A tryptophan beside the active-site cysteines is the landmark of this site on the target, thioredoxin.

Target sequence: MTKYIKDINDTSFDKDVLKSKLPVLVDFWAGWCVPCKTVSIILDEISKKYINKIKIVKINVDLNKIVPEKFNIRGIPTLILFKNGKNIAQKVGSLTKNELISFIDNNI

Starting minibinder, 74 residues: SAADDEALARELLAMTREVRRKYGIPERNMLRFIRRYVRRARENGLTRDQVRQHFAELVEENGEQLAQLRHDLQ

Here is the predicted structure of the unmutated complex.
Amino acid sequence: MTKYIKDINDTSFDKDVLKSKLPVLVDFWAGWCVPCKTVSIILDEISKKYINKIKIVKINVDLNKIVPEKFNIRGIPTLILFKNGKNIAQKVGSLTKNELISFIDNNI
Amino acid sequence: SAADDEALARELLAMTREVRRKYGIPERNMLRFIRRYVRRARENGLTRDQVRQHFAELVEENGEQLAQLRHDLQ
């Protein structure tokens, strides 16, 4: 686990995501989800690149029911980019490292 | 089968003894979580060996998050 990616929960979501001064990339995942593991590895690899540009956080959908329901998470992995408390971009499914970089860069 | 899934759930429960003790997680709450976890994993095509491996990794890498199970989940 990288030191640049924080695991959050339903009770910390408002503070860590919605009220963040930086854009926040949220990774919705579960332990049984094989492609979620691939995304997690890619996030670890790129996290240093985005220090002070975005926050990267992860939320487990089996341990947290409120936030995933609120944002209609119907498949995982799902990445949502939040800016100023708003969902400004979303991607469902696995993606390559370059696709993840493009997803972030095109929306910040 | 349901019986096979229950046996697997009990096996996974044994993996959680230390984390349950550390964070005060009731066995009932952990078992309920594990039963749901096994069901979701099997619905998504994981073999029994994959379920064991991925659950063990969850406990090892994300054990602190399991402290949320001190209370019932929705």
């Amino acid at each position: 686990m990288t030191k640049y990616i924080k695991d959050i929960n339903d009770t910390s979501f408002d503070k860590d995501v919605l009220k963040s001064k930086l854009p926040v990339l949220v990774d919705f995942w579960a332990g049984w989800c094989v492609p979620c593991k691939t995304v997690s590895i890619i996030l670890d690899e790129i996290s240093k690149k985005y220090i002070n540009k975005i926050k990267i956080v992860k939320i487990n959908v089996d341990l947290n029911k409120i936030v995933p329901e609120k944002f209609n998470i119907r498949g995982i992995p799902t990445l949502i980019l939040f800016k100023n408390g708003k969902n400004i971009a979303q991607k469902v499914g696995s993606l390559t490292k370059n696709e993840l970089i493009s997803f972030i860069d095109n929306n910040i | 089968s349901a019986a096979d899934d229950e046996a697997l759930a009990r096996e996974l429960l044994a993996m959680t003894r230390e984390v349950r003790r550390k964070y005060g997680i009731p066995e009932r709450n952990m078992l309920r979580f594990i039963r749901r976890y096994v069901r979701r994993a099997r619905e998504n095509g994981l073999t029994r060996d994959q379920v064991r491996q991925h659950f063990a990794e969850l406990v090892e890498e994300n054990g602190e998050q399991l402290a949320q199970l001190r209370h019932d989940l929705q």

The structures and binding effects described here may be plausible, but all are computed, not measured. Each round makes one or two swaps in the reference, the best binder so far, and only a variant that improves on it is carried forward.

## Round 1

Q: Binder Arg40 and Ala41, in helix 2, both rest against target Trp32. Up, down or flat: where does predicted binding go with R40M and A41I?

A: Far down. No reliable complex emerges, so there are no new contacts to read. Isoleucine may crowd the tryptophan, but either swap could be responsible.

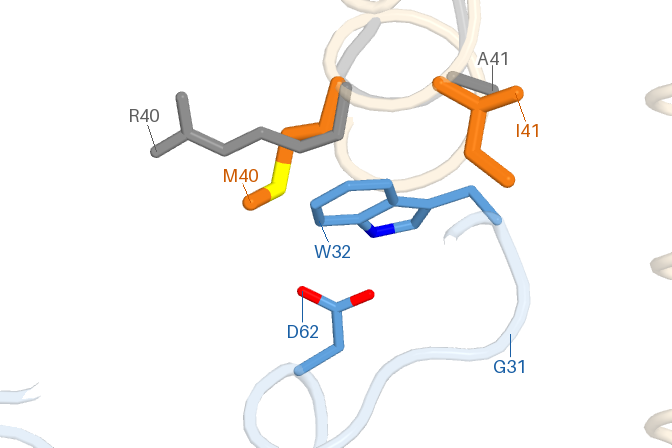
R40M and A41I laid onto the reference pose near target Trp32 and Asp62, with old side chains gray, new ones orange and target residues blue. Here and below, any dashes link polar atoms that lie close in one sampled model; a bond that most other predictions lack is treated as absent in the text.

## Round 2

Q: Binder Tyr37, in helix 2, touches target Gly31 and Trp32 and hydrogen-bonds to the glycine's backbone. How would you describe the predicted impact of Y37W?

A: Positive, most likely, and this becomes the reference. Trp37 loses the hydrogen bond but keeps both neighbours. Its broader ring probably compensates by covering more surface.

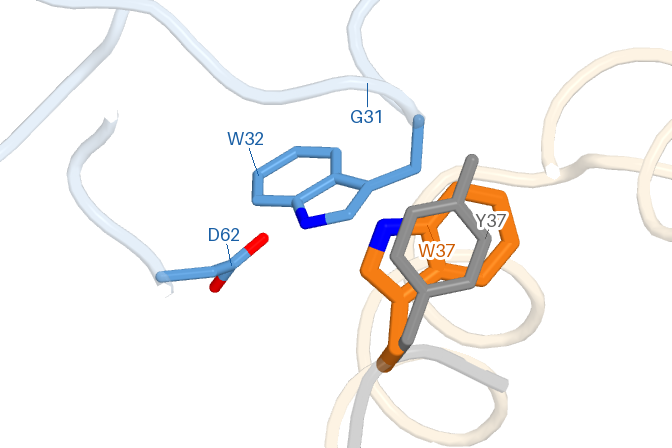
Y37W beside target Gly31, Trp32 and Asp62.

## Round 3

Q: Binder Leu46, in a loop, leans on target Trp32. Would L46G lose grip on the target?

A: Yes, its predicted grip loosens. Gly46 makes no lasting contact. A like-charge approach between binder Arg40 and target Lys65 also disappears, but lost packing and a floppier loop may outweigh that relief.

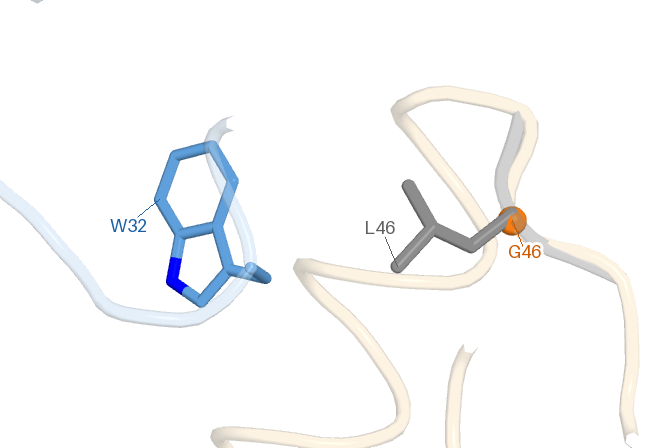
L46G beside target Trp32.

## Round 4

Q: Binder Gln65, in helix 4, lies against target Asp7. Is Q65K harmful or helpful to the modelled complex?

A: Very harmful. Lys65 touches target Asp7 and Trp29 without forming a salt bridge, while binder Asn62 loses Trp29. The longer side chain may displace its neighbour.

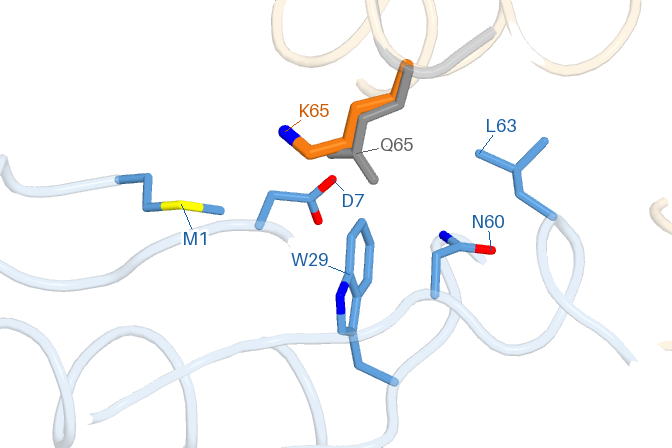
Q65K near target Asp7 and Trp29.

## Round 5

Q: Binder Ala41 and Asn44, in helix 2, both meet target Trp32. Predict the consequence of A41L with N44S for target engagement.

A: Probably much weaker engagement, with no dependable placement predicted. Leucine may be too bulky here, or serine too short; the pair cannot tell us which.

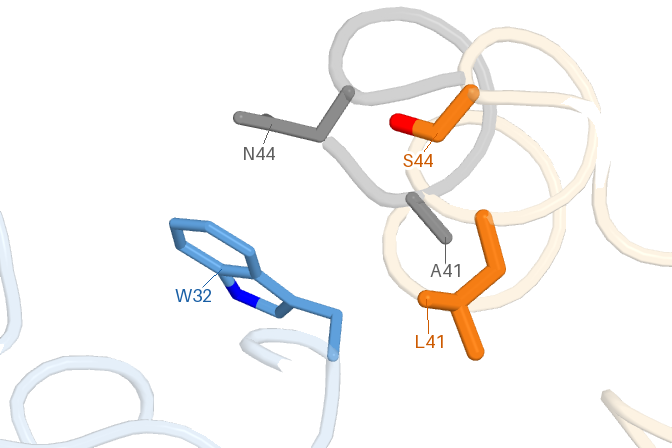
A41L and N44S beside target Trp32.

## Round 6

Q: Binder Phe33 (helix 2) covers target Asp62 and Leu63, and binder His54 (helix 3) touches target Lys37. Do F33Y and H54A send predicted binding up, down or nowhere?

A: Sharply down. Tyr33 keeps both partners, but Ala54 only grazes target Gly31. Binder Ala41 and Leu46 lose target Trp32, although binder Glu61 gains a salt bridge to Lys37. Shrinking position 54 may unsettle the tryptophan's surroundings, though the added hydroxyl could also matter.

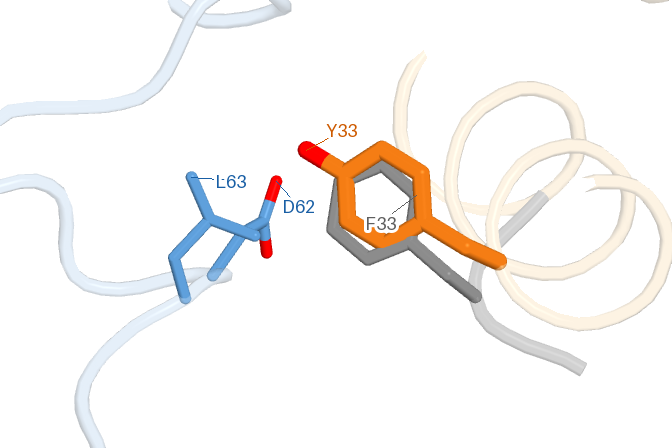
F33Y beside target Asp62 and Leu63.

## Round 7

Q: Binder Ala41 touches target Trp32, and binder Leu66, in helix 4, touches target Leu63. What impact on binding would you expect from A41R with L66S?

A: Strongly negative, by prediction, with no trustworthy bound structure. Arginine may not fit where alanine did, and serine gives up hydrophobic surface.

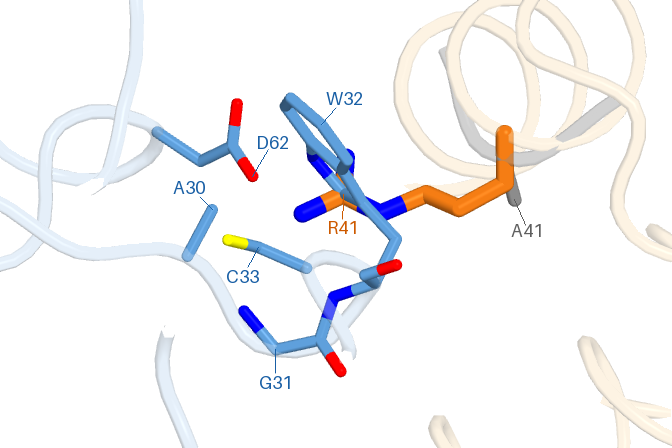
A41R laid onto the reference pose near target Gly31, Trp32 and Asp62.

## Round 8

Q: Binder Leu46 and Leu66 sit against target Trp32 and Leu63, respectively. Would a variant with L46W and L66Y lose grip?

A: Yes, its computed grip loosens greatly, and its placement becomes uncertain. One or both rings may be too large for spaces that suit leucine.

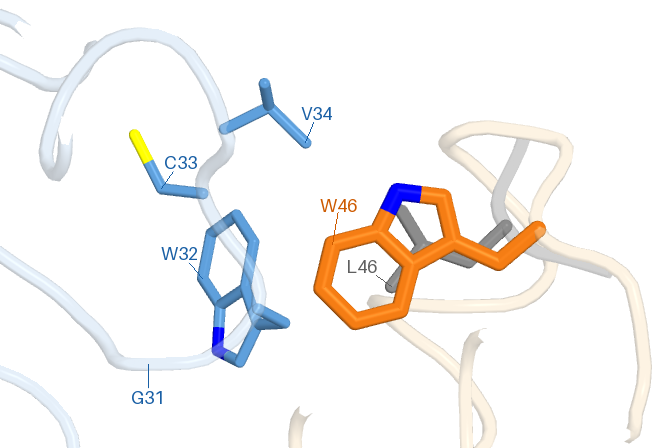
L46W near target Trp32 and Val34.

## Round 9

Q: Binder Arg36 and Arg40, in helix 2, lie near the similarly charged target Lys65, and Arg40 also touches target Trp32. Are R36W and R40Y together harmful or helpful?

A: Very harmful in the prediction, which yields no convincing complex. Removing repulsion looks attractive, but two rigid rings may fit worse than flexible arginines.

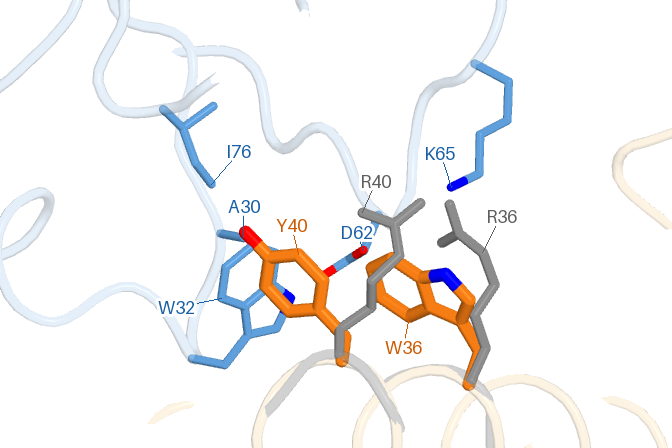
R36W and R40Y laid onto the reference pose near target Trp32, Asp62 and Lys65.

## Round 10

Q: Binder Trp37 lies over target Gly31 and Trp32, and binder Leu46 also meets Trp32. Predict how W37R with L46F changes engagement.

A: Far weaker engagement is expected, with no well-defined docking. Trading a broad ring for a charged chain is a plausible cause, though phenylalanine may also crowd the loop.

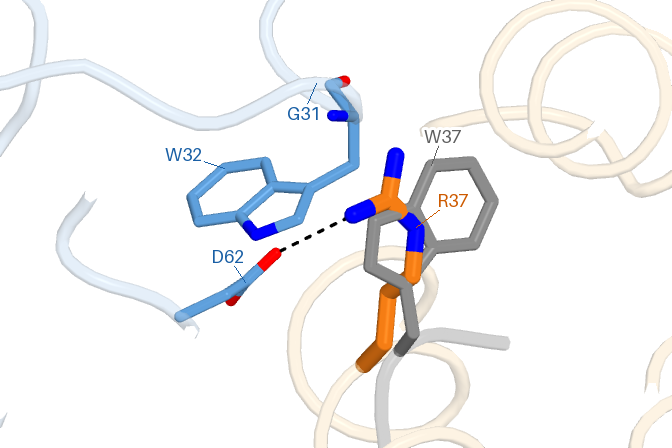
W37R beside target Gly31, Trp32 and Asp62.

## Round 11

Q: Binder Asn44 contacts target Trp32, and binder His54 contacts target Lys37. Up, down or flat: how do N44V and H54S affect predicted binding?

A: Far down. Val44 still reaches Trp32, but binder Ala41 no longer does, and Ser54 merely brushes target Gly31 and Lys37. The echo of round 6 suggests that position 54 needs bulk, although neither round isolates it.

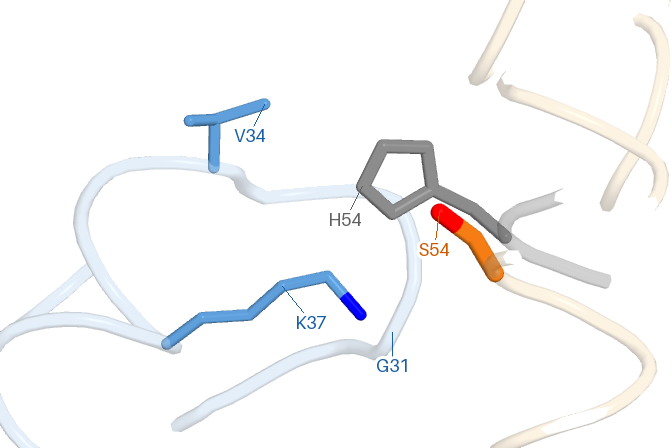
H54S near target Gly31, Val34 and Lys37.

## Round 12

Q: Binder Asn44 borders target Trp32, while binder Leu66 meets target Leu63. How would you describe the modelled impact of N44L with L66S?

A: Very negative, most likely, and no credible arrangement is found. Both variants containing L66S fare badly, hinting that this leucine matters, but each carries another swap.

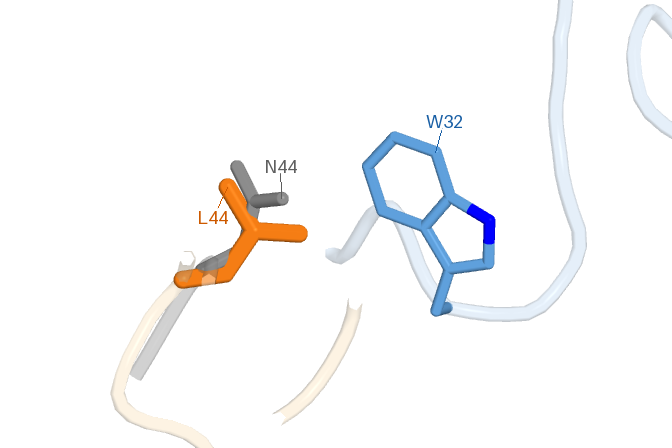
N44L laid onto the reference pose beside target Trp32.

## Round 13

Q: Binder Leu73, in the C-terminal tail, touches target Leu63. Would L73E lose grip?

A: No, its predicted grip stays about the same, and the reference keeps leucine. Glu73 has no persistent contact, suggesting that the tail contributes little.

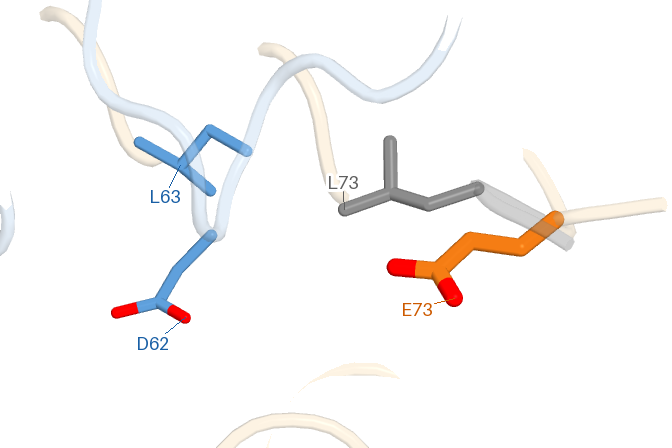
L73E near target Asp62 and Leu63.

## Round 14

Q: In binder helix 3, Val51 has no regular target contact and Leu58 rests on target Trp29. Are V51I and L58F harmful or helpful to the predicted complex?

A: Helpful, and both enter the reference. Phe58 spans target Trp29, Gly31 and Asn60, though binder Leu66 loses target Leu63. Ile51 stays off the interface, so the ring's wider reach is the likelier cause, but an effect within the binder remains possible.

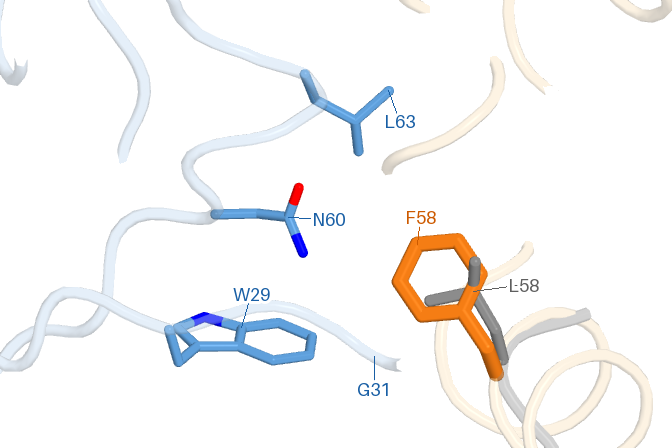
L58F among target Trp29, Gly31, Asn60 and Leu63.

## Round 15

Q: Binder Gln68, in helix 4, only skims target Asn9, Leu63 and Asn64. Predict the consequence of Q68F for engagement.

A: Much weaker computed engagement. Phe68 settles on target Leu63, as do binder Gln65 and Leu66, while binder Leu69 loses it. Binder Trp37 gains target Asp62. Helix 4 may shift unfavorably, but the contacts do not explain so large a drop.

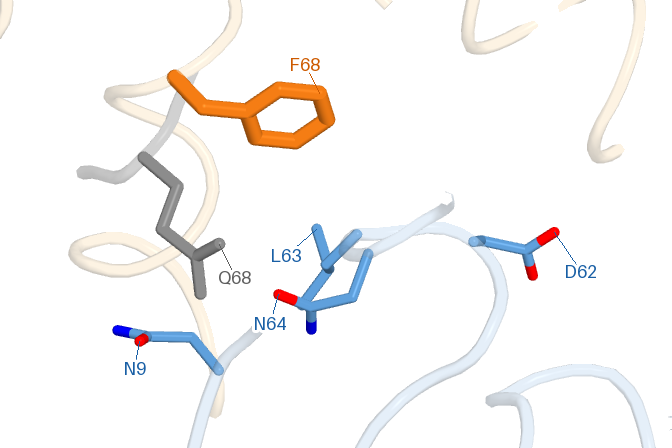
Q68F near target Asn9, Leu63 and Asn64.

## Round 16

Q: Binder His54 now just grazes target Gly31 and Val34, and binder Asn62, also in helix 3, touches target Trp29. Is predicted binding up, down or flat with H54F and N62Q?

A: Up, and both are carried forward. Phe54 lies against target Trp32, Val34 and Lys37, while Gln62 keeps Trp29. Binder Trp37 gains target Asp62, binder Leu66 regains target Leu63, and binder Phe58 loses target Gly31. Phenylalanine probably suits the nonpolar patch, which includes the lysine's carbon chain, although N62Q may contribute.

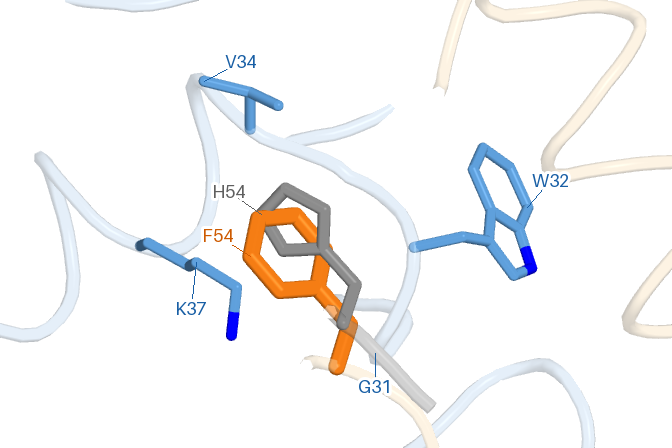
H54F among target Trp32, Val34 and Lys37.

## Round 17

Q: Binder Phe54 contacts target Trp32, Val34 and Lys37. How would you describe the predicted impact of F54Q?

A: Negative, most likely. Gln54 touches and hydrogen-bonds to Lys37 but loses the other two, and binder Trp37 loses target Asp62. This lone swap suggests that nonpolar coverage is worth more here than a hydrogen bond.

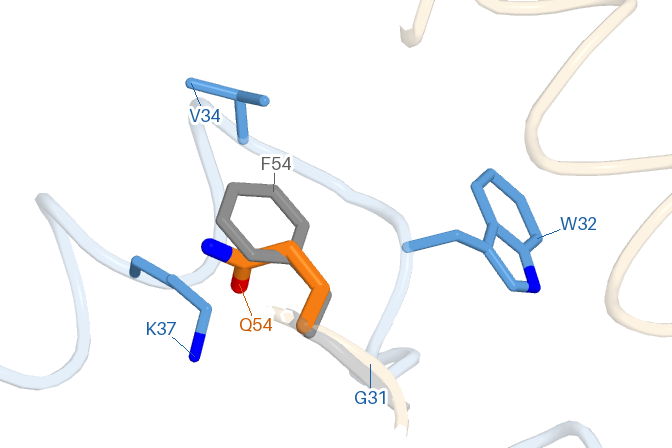
F54Q near target Trp32, Val34 and Lys37.

## What this target wants

The best design comes from round 16 and carries Y37W, V51I, H54F, L58F and N62Q. It is predicted to bind far better than the start, with a confidently modelled interface.

Final sequence: SAADDEALARELLAMTREVRRKYGIPERNMLRFIRRWVRRARENGLTRDQIRQFFAEFVEEQGEQLAQLRHDLQ

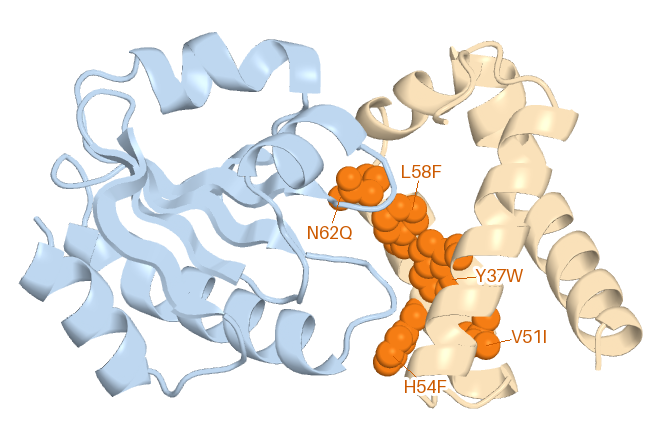
The final complex, with the target pale blue, the binder pale orange and side chains that differ from the start as orange spheres.

The predictions favor aromatic side chains at binder positions 37, 54 and 58. Trp37 covers target Gly31, Trp32 and Asp62; Phe54 covers target Trp32, Val34 and Lys37; and Phe58 covers target Trp29, Asn60 and Leu63. At 37 and 54, broad packing is preferred to the hydrogen-bonding alternatives tried.

They also favor preserving the binder's cradle around target Trp32: a small Ala41, a hydrophobic Leu46, Asn44 and Arg40, which in the final model also forms a salt bridge to target Asp62. Binder Phe33, Leu66 and Leu69 supply nonpolar surface for target Leu63, binder Glu57 pairs with target Lys37, and the neutral binder Gln65 hydrogen-bonds to target Asn9. Position 73 appears tolerant.

The predictions disfavor glycine at binder position 46, glutamine in place of Phe54, lysine at 65 and phenylalanine at 68. Larger residues at 41, small ones at 54, rings at 46 and replacements for Arg40 or Leu66 also look risky, though that evidence comes only from paired swaps.